The surface this antibody Fv covered on acylphosphatase from Ustilaginomycotina was made up mainly of two helical stretches and their adjoining loops, with charged and hydrophobic side chains close together. All structures and binding outcomes here were predicted computationally, and none was measured in an experiment.

Target sequence: MSSYLYFRVTGLVQGVLFRKSTLQQAHDLQLRGWVRNEPDGSVCGEAAGPTEHVQRLRDYLHIGPREARVDNVDVMFIKHHDISTSTLPIPFEIRS

Starting design: VH: QITLKESGPTLVKPTQTLTLTCTVSGFSSPSDLDHWIRQPPGKALEWLGVILVKGFKLYNAAFMSRLTITKDNSKNQVVLTMNNMDPVDTATYYCARFRKGQRERQYWGQGTLVTVSS VL: DIQMTQSPSSLSASVGDRVTITCKASQDVYKYLAWYQQKPGKAPKLLIYDASKRHTGVPDRFSGSGYGTDFTFTISSLQPEDIATYFCQQDLPYPITFGQGTKLEIK

Binder residues carry H: for the heavy chain or L: for the light chain, so unprefixed names such as H62 and L17 belong to the target. Numbering is sequential along each chain. Each variant was made from the best design so far and compared with it.

## Variant 1: H:K54D+H:Q102R

The predicted effect of H:K54D+H:Q102R was negative. H:K54 in CDR-H2 had only grazed D71, and H:Q102 in CDR-H3 had no consistent partner. The variant could not be placed reliably on the target. An aspartate near D71 may have been repelled, but neither change was tested alone.

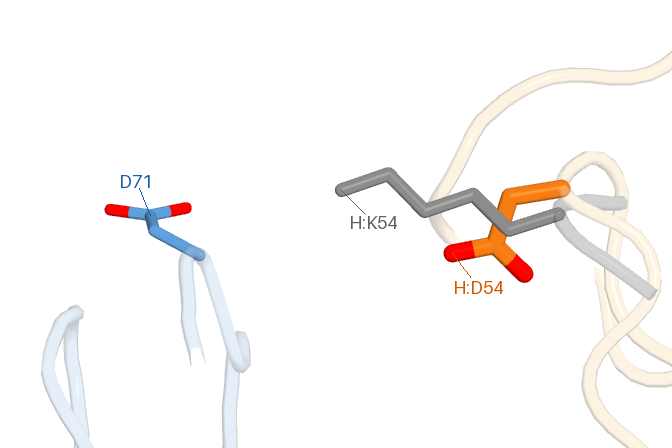
H:K54D beside D71, with the old side chain gray, the new one orange and target residues blue. Throughout, dashed lines are the polar contacts of just the one model drawn; the discussion ignores those that don't recur across predictions.

## Variant 2: H:K54T+L:Y94R

H:K54T+L:Y94R gave a predicted loss. H:K54 had lain near D71, while L:Y94 in CDR-L3 had rested against Y60 and hydrogen bonded to Q25 through its own backbone. No dependable model of the new interface emerged, and the loss could not be assigned to either change.

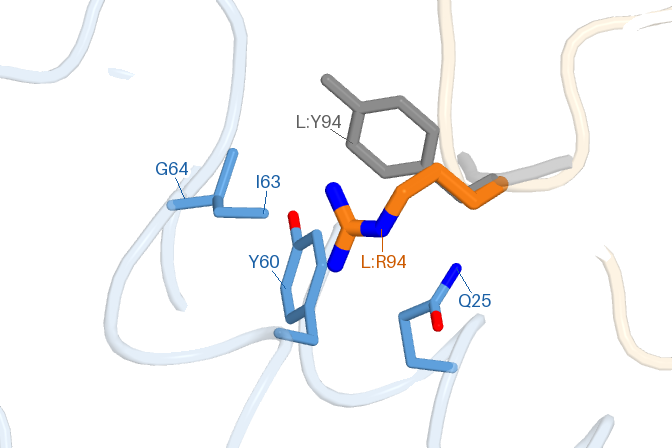
L:Y94R overlaid on the earlier design's pose, with Q25, Y60 and I63.

## Variant 3: H:K100Y

H:K100Y was predicted to be severely damaging. This CDR-H3 lysine had leaned on R66 and hydrogen bonded to the backbone of I63, G64, P65 and A68, where a target helix runs into a loop. An ammonium group suits such a cluster of carbonyl oxygens, and a bulky, neutral ring probably could not replace it, although the variant's pose was uncertain.

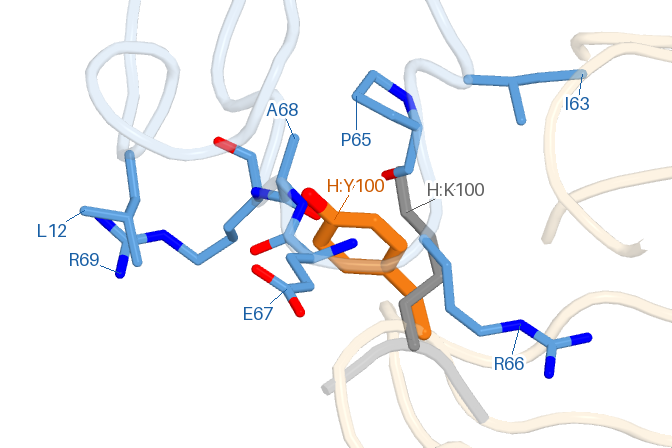
H:K100Y overlaid on the earlier design's pose, near I63, P65, R66 and A68.

## Variant 4: H:K100Q

H:K100Q was expected to reduce affinity, and it left the binding geometry unresolved. Glutamine is flexible and can donate hydrogen bonds, perhaps explaining why it cost less than tyrosine. Both results suggested that this stretch of target backbone favored lysine's reach and positive charge.

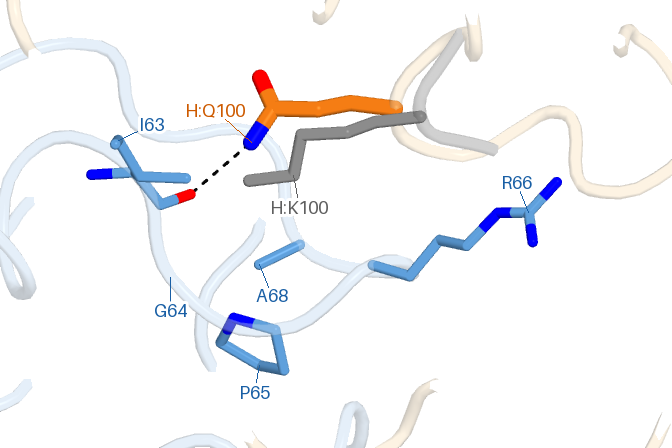
H:K100Q among I63, G64, P65, R66 and A68.

## Variant 5: H:F56L

A large predicted loss followed H:F56L. The phenylalanine in CDR-H2 had packed against H62 on a target helix, and with leucine the complex could not be modelled with confidence. Since leucine is also hydrophobic, the histidine probably needed the broad, flat face of a ring.

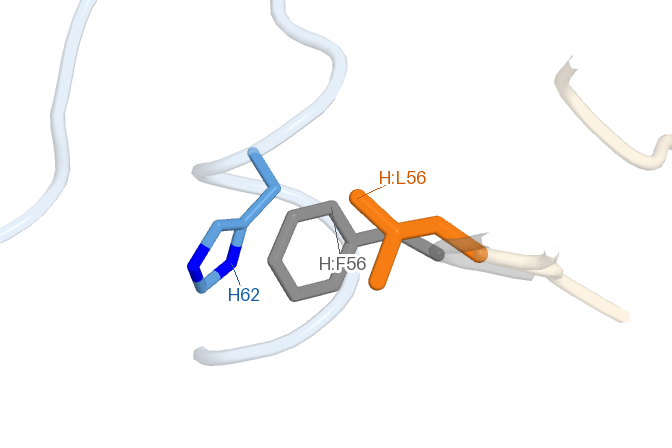
H:F56L next to the target's H62.

## Variant 6: H:G101R

H:G101R brought a large predicted gain and was carried forward. Arginine kept the backbone-to-backbone hydrogen bond that this CDR-H3 glycine had made with R66. It also packed against E67 and hydrogen bonded to its backbone. The extra hold on the target loop apparently outweighed the loss of packing between L:D91 and R66.

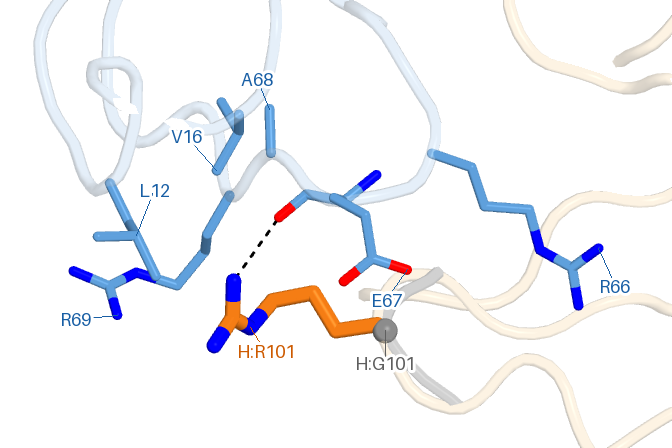
H:G101R with L12, R66, E67 and A68.

## Variant 7: H:R103P

For H:R103P, the predicted effect was strongly negative. The CDR-H3 arginine had lain against R66 despite their like charges, and the variant had no trustworthy pose. Proline restricts the backbone and lacks an amide hydrogen, so it may have distorted the binder loop as well as removing that packing.

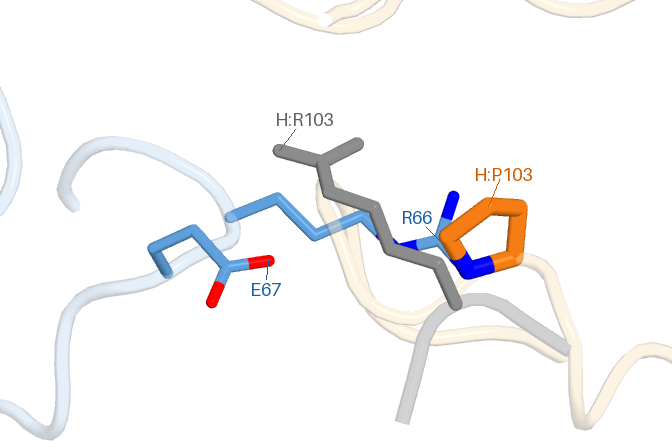
H:R103P overlaid on the earlier design's pose, beside R66 and E67.

## Variant 8: L:P93Y

L:P93Y was predicted to be advantageous and joined the best design so far. Proline at this CDR-L3 position had touched Q24, whereas tyrosine reached both S21 and Q24. These lie about a helical turn apart, so the larger side chain plausibly helped by covering more of the helix face.

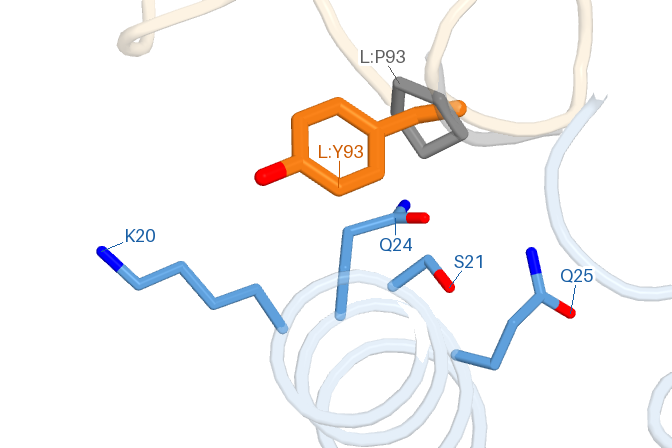
L:P93Y alongside K20, S21, Q24 and Q25.

## Variant 9: H:F98I+L:Y94R

H:F98I+L:Y94R was predicted to be tolerated, with no real gain, and was not kept. In CDR-H3, isoleucine gave up the contact of H:F98 with R66. L:R94 lost I63 but retained the packing on Y60 and the backbone hydrogen bond to Q25, so neither required tyrosine. Nearby, H:K100 gained contacts while H:R101 lost some, which may have balanced out.

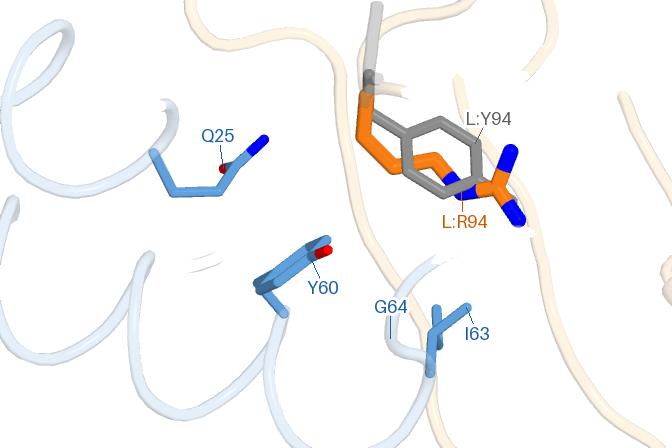
L:Y94R with Q25, Y60, I63 and G64.

## Variant 10: H:V50Y+H:F98W

H:V50Y+H:F98W was expected to reduce affinity sharply. Tyrosine in CDR-H2 pressed against I63, which valine had only brushed, but tryptophan failed to keep the contact with R66. Backbone hydrogen bonds from H:Y59 to R56 and from H:R101 to R66 also disappeared. The combined bulk may have pushed neighboring residues out of position.

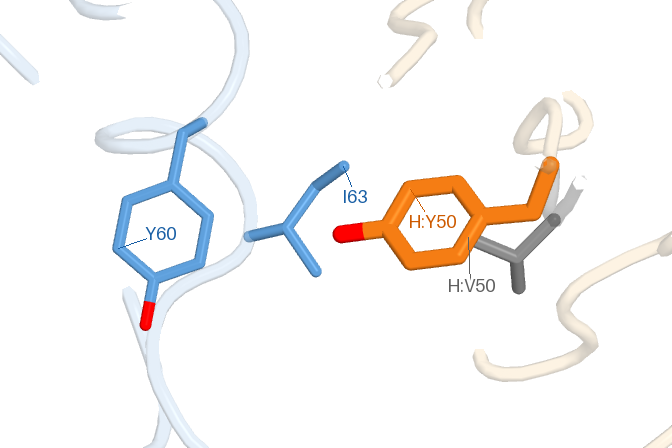
H:V50Y near Y60 and I63.

## Variant 11: L:Y30G

L:Y30G produced a predicted loss. The CDR-L1 tyrosine had covered L17 and hydrogen bonded to K20, and glycine did neither. A new salt bridge between L:D28 and K20 apparently could not make up for the missing ring, and glycine may also have loosened the loop.

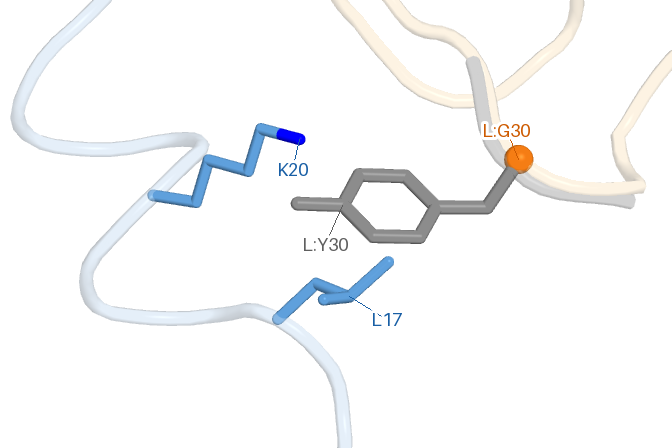
L:Y30G beside the target's L17 and K20.

## Variant 12: L:Y32L

The predicted effect of L:Y32L was positive, and the change was kept. This CDR-L1 tyrosine had contacted L17 and E67, while leucine scarcely reached L17. The backbone hydrogen bond from H:Y59 to R56 was lost too, so the contacts did not explain the improvement.

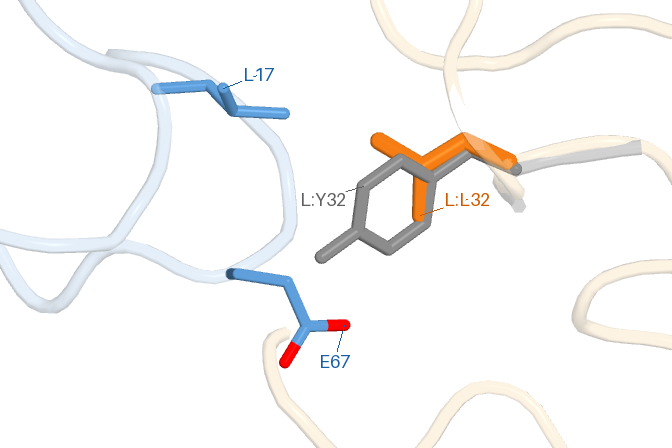
L:Y32L with the target's L17 and E67.

## Variant 13: H:K54R

H:K54R left predicted binding about the same and was not adopted. Lysine had skimmed D71, and arginine made similarly faint contact with V70 and D71. Exchanging one long, positive side chain for another at the edge of the interface probably altered little.

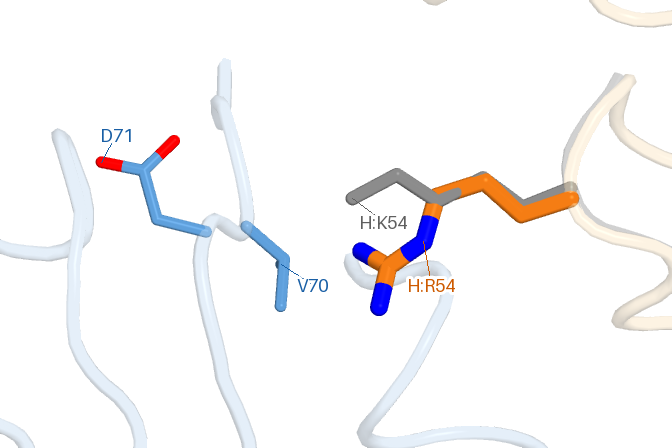
H:K54R near V70 and D71.

## Variant 14: H:L52W

The predicted effect of H:L52W was neutral, so leucine stayed. It had packed against I63 from CDR-H2, whereas tryptophan only glanced off H62 and V70. Elsewhere, L:D91 regained its packing on R66, while L:D50 came close to the like-charged E67. The larger ring seemed to find no useful surface to cover.

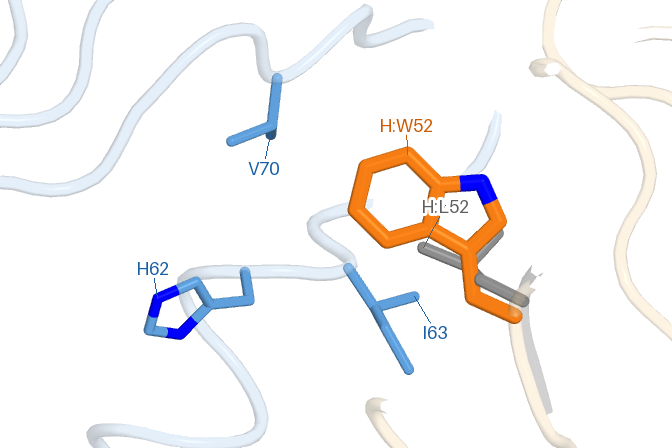
H:L52W with H62, I63 and V70.

## Variant 15: H:R103F

H:R103F gave neither a predicted gain nor a loss and was set aside. By now the arginine had a backbone hydrogen bond to R66, a salt bridge with E67 and packing against both. Phenylalanine kept only the packing on R66, while other shifts included a new, possibly compensating salt bridge from L:D50 to R66. This suggested that proline's earlier cost involved shape more than charge.

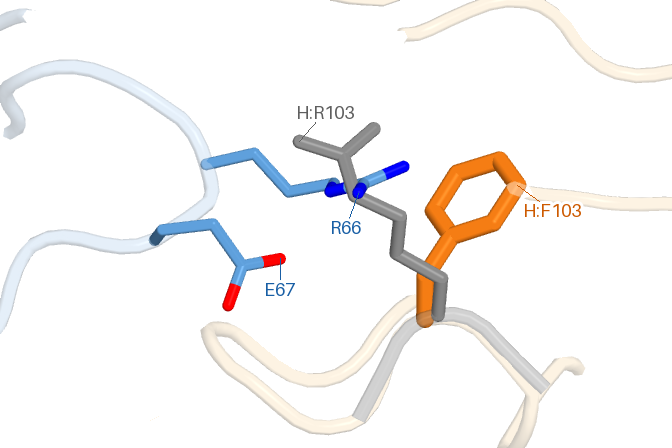
H:R103F beside R66 and E67.

## Variant 16: H:L52N+H:F56Y

H:L52N+H:F56Y was expected to enhance affinity, and both changes were carried forward. Asparagine kept the contact with I63 and added a hydrogen bond to the backbone of H62. Tyrosine preserved the ring packing on H62 and I63 and also hydrogen bonded to H62. Meanwhile H:K54 bonded to the backbone of D71, and H:L58 lost touch with D59. Adding polar partners while retaining packing probably helped, though neither change could be credited alone.

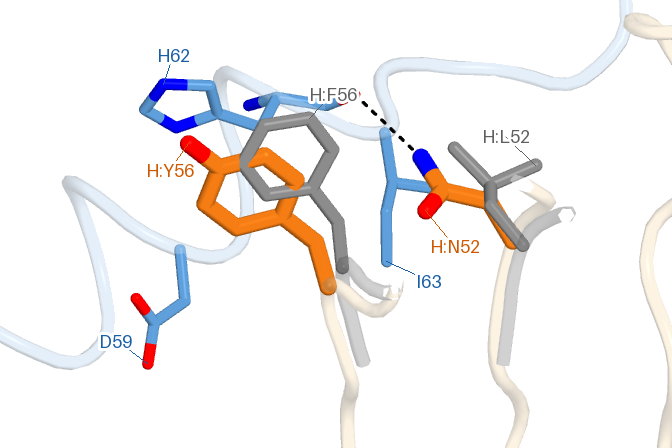
H:L52N+H:F56Y around D59, H62 and I63.

## Variant 17: L:Y93A

L:Y93A was predicted to be damaging. Alanine still touched Q24 but no longer reached S21, and contacts gained elsewhere by H:L58, H:K100 and L:D1 did not offset the change. As with proline, a small side chain here seemed to leave useful helix surface uncovered.

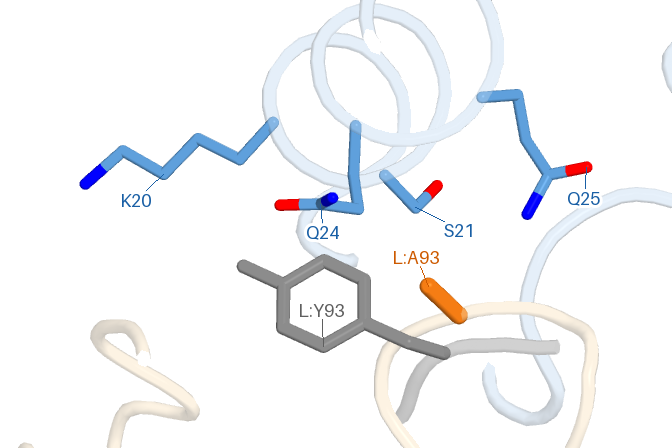
L:Y93A alongside K20, S21, Q24 and Q25.

## Variant 18: H:R101E

With H:R101E came a predicted loss. Arginine had stretched across L12, E67 and A68, with hydrogen bonds to the backbone of R66 and E67. Glutamate contacted only R69, although L:K31 gained a salt bridge with E67. Its shorter side chain cannot donate a hydrogen bond to a carbonyl and may have been repelled by E67.

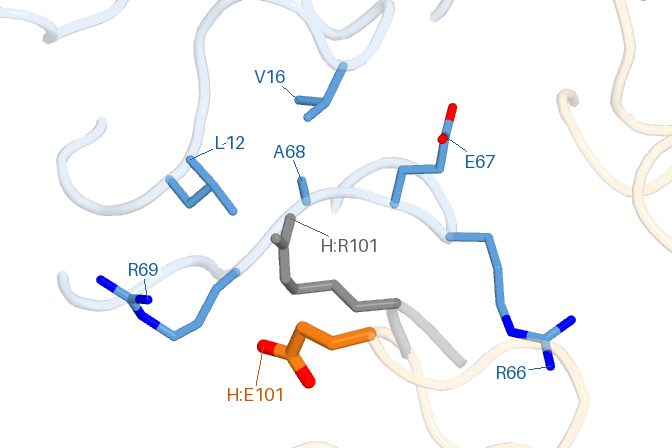
H:R101E with L12, R66, E67, A68 and R69.

## The resulting design and what the target favored

Variant 16 was the best overall, with far better predicted binding than the start and a confidently modelled interface. It carried H:L52N+H:F56Y+H:G101R+L:Y32L+L:P93Y.

Final design: VH: QITLKESGPTLVKPTQTLTLTCTVSGFSSPSDLDHWIRQPPGKALEWLGVINVKGYKLYNAAFMSRLTITKDNSKNQVVLTMNNMDPVDTATYYCARFRKRQRERQYWGQGTLVTVSS VL: DIQMTQSPSSLSASVGDRVTITCKASQDVYKLLAWYQQKPGKAPKLLIYDASKRHTGVPDRFSGSGYGTDFTFTISSLQPEDIATYFCQQDLYYPITFGQGTKLEIK

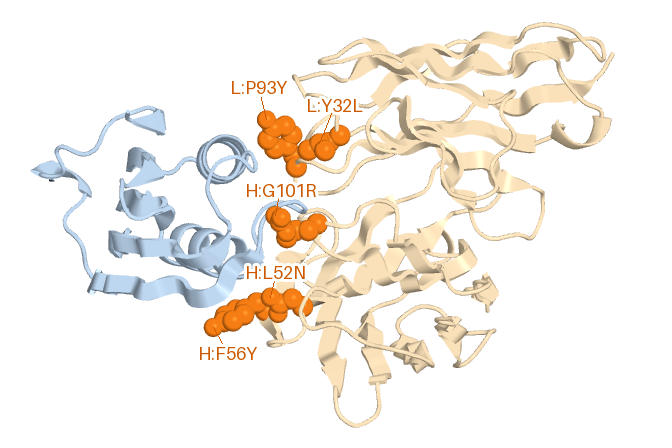
The whole final complex, with the target pale blue, the binder pale orange and side chains that differ from the start as orange spheres.

Above all, the predictions favored long, positive hydrogen bond donors against the target backbone from I63 to A68, namely lysine at H:100 and arginine at H:101. Around them, H:F98 and H:R103 packed against R66, and L:D91 formed a salt bridge with it.

At H62 and I63, the predictions favored an aromatic ring at H:56, best as tyrosine paired with asparagine at H:52. On the light chain they favored tyrosine at L:93 across S21 and Q24, tyrosine at L:30 against L17, and leucine over tyrosine at L:32. There was room for arginine at H:54 and phenylalanine at H:103.

The changes to avoid, by these predictions, were neutral replacements for H:K100, an acid at H:101, proline at H:103 and removal of the rings at H:56, L:30 or L:93. Enlarging H:50 and H:98 together was also disfavored, as were both paired changes that took the positive charge from H:54.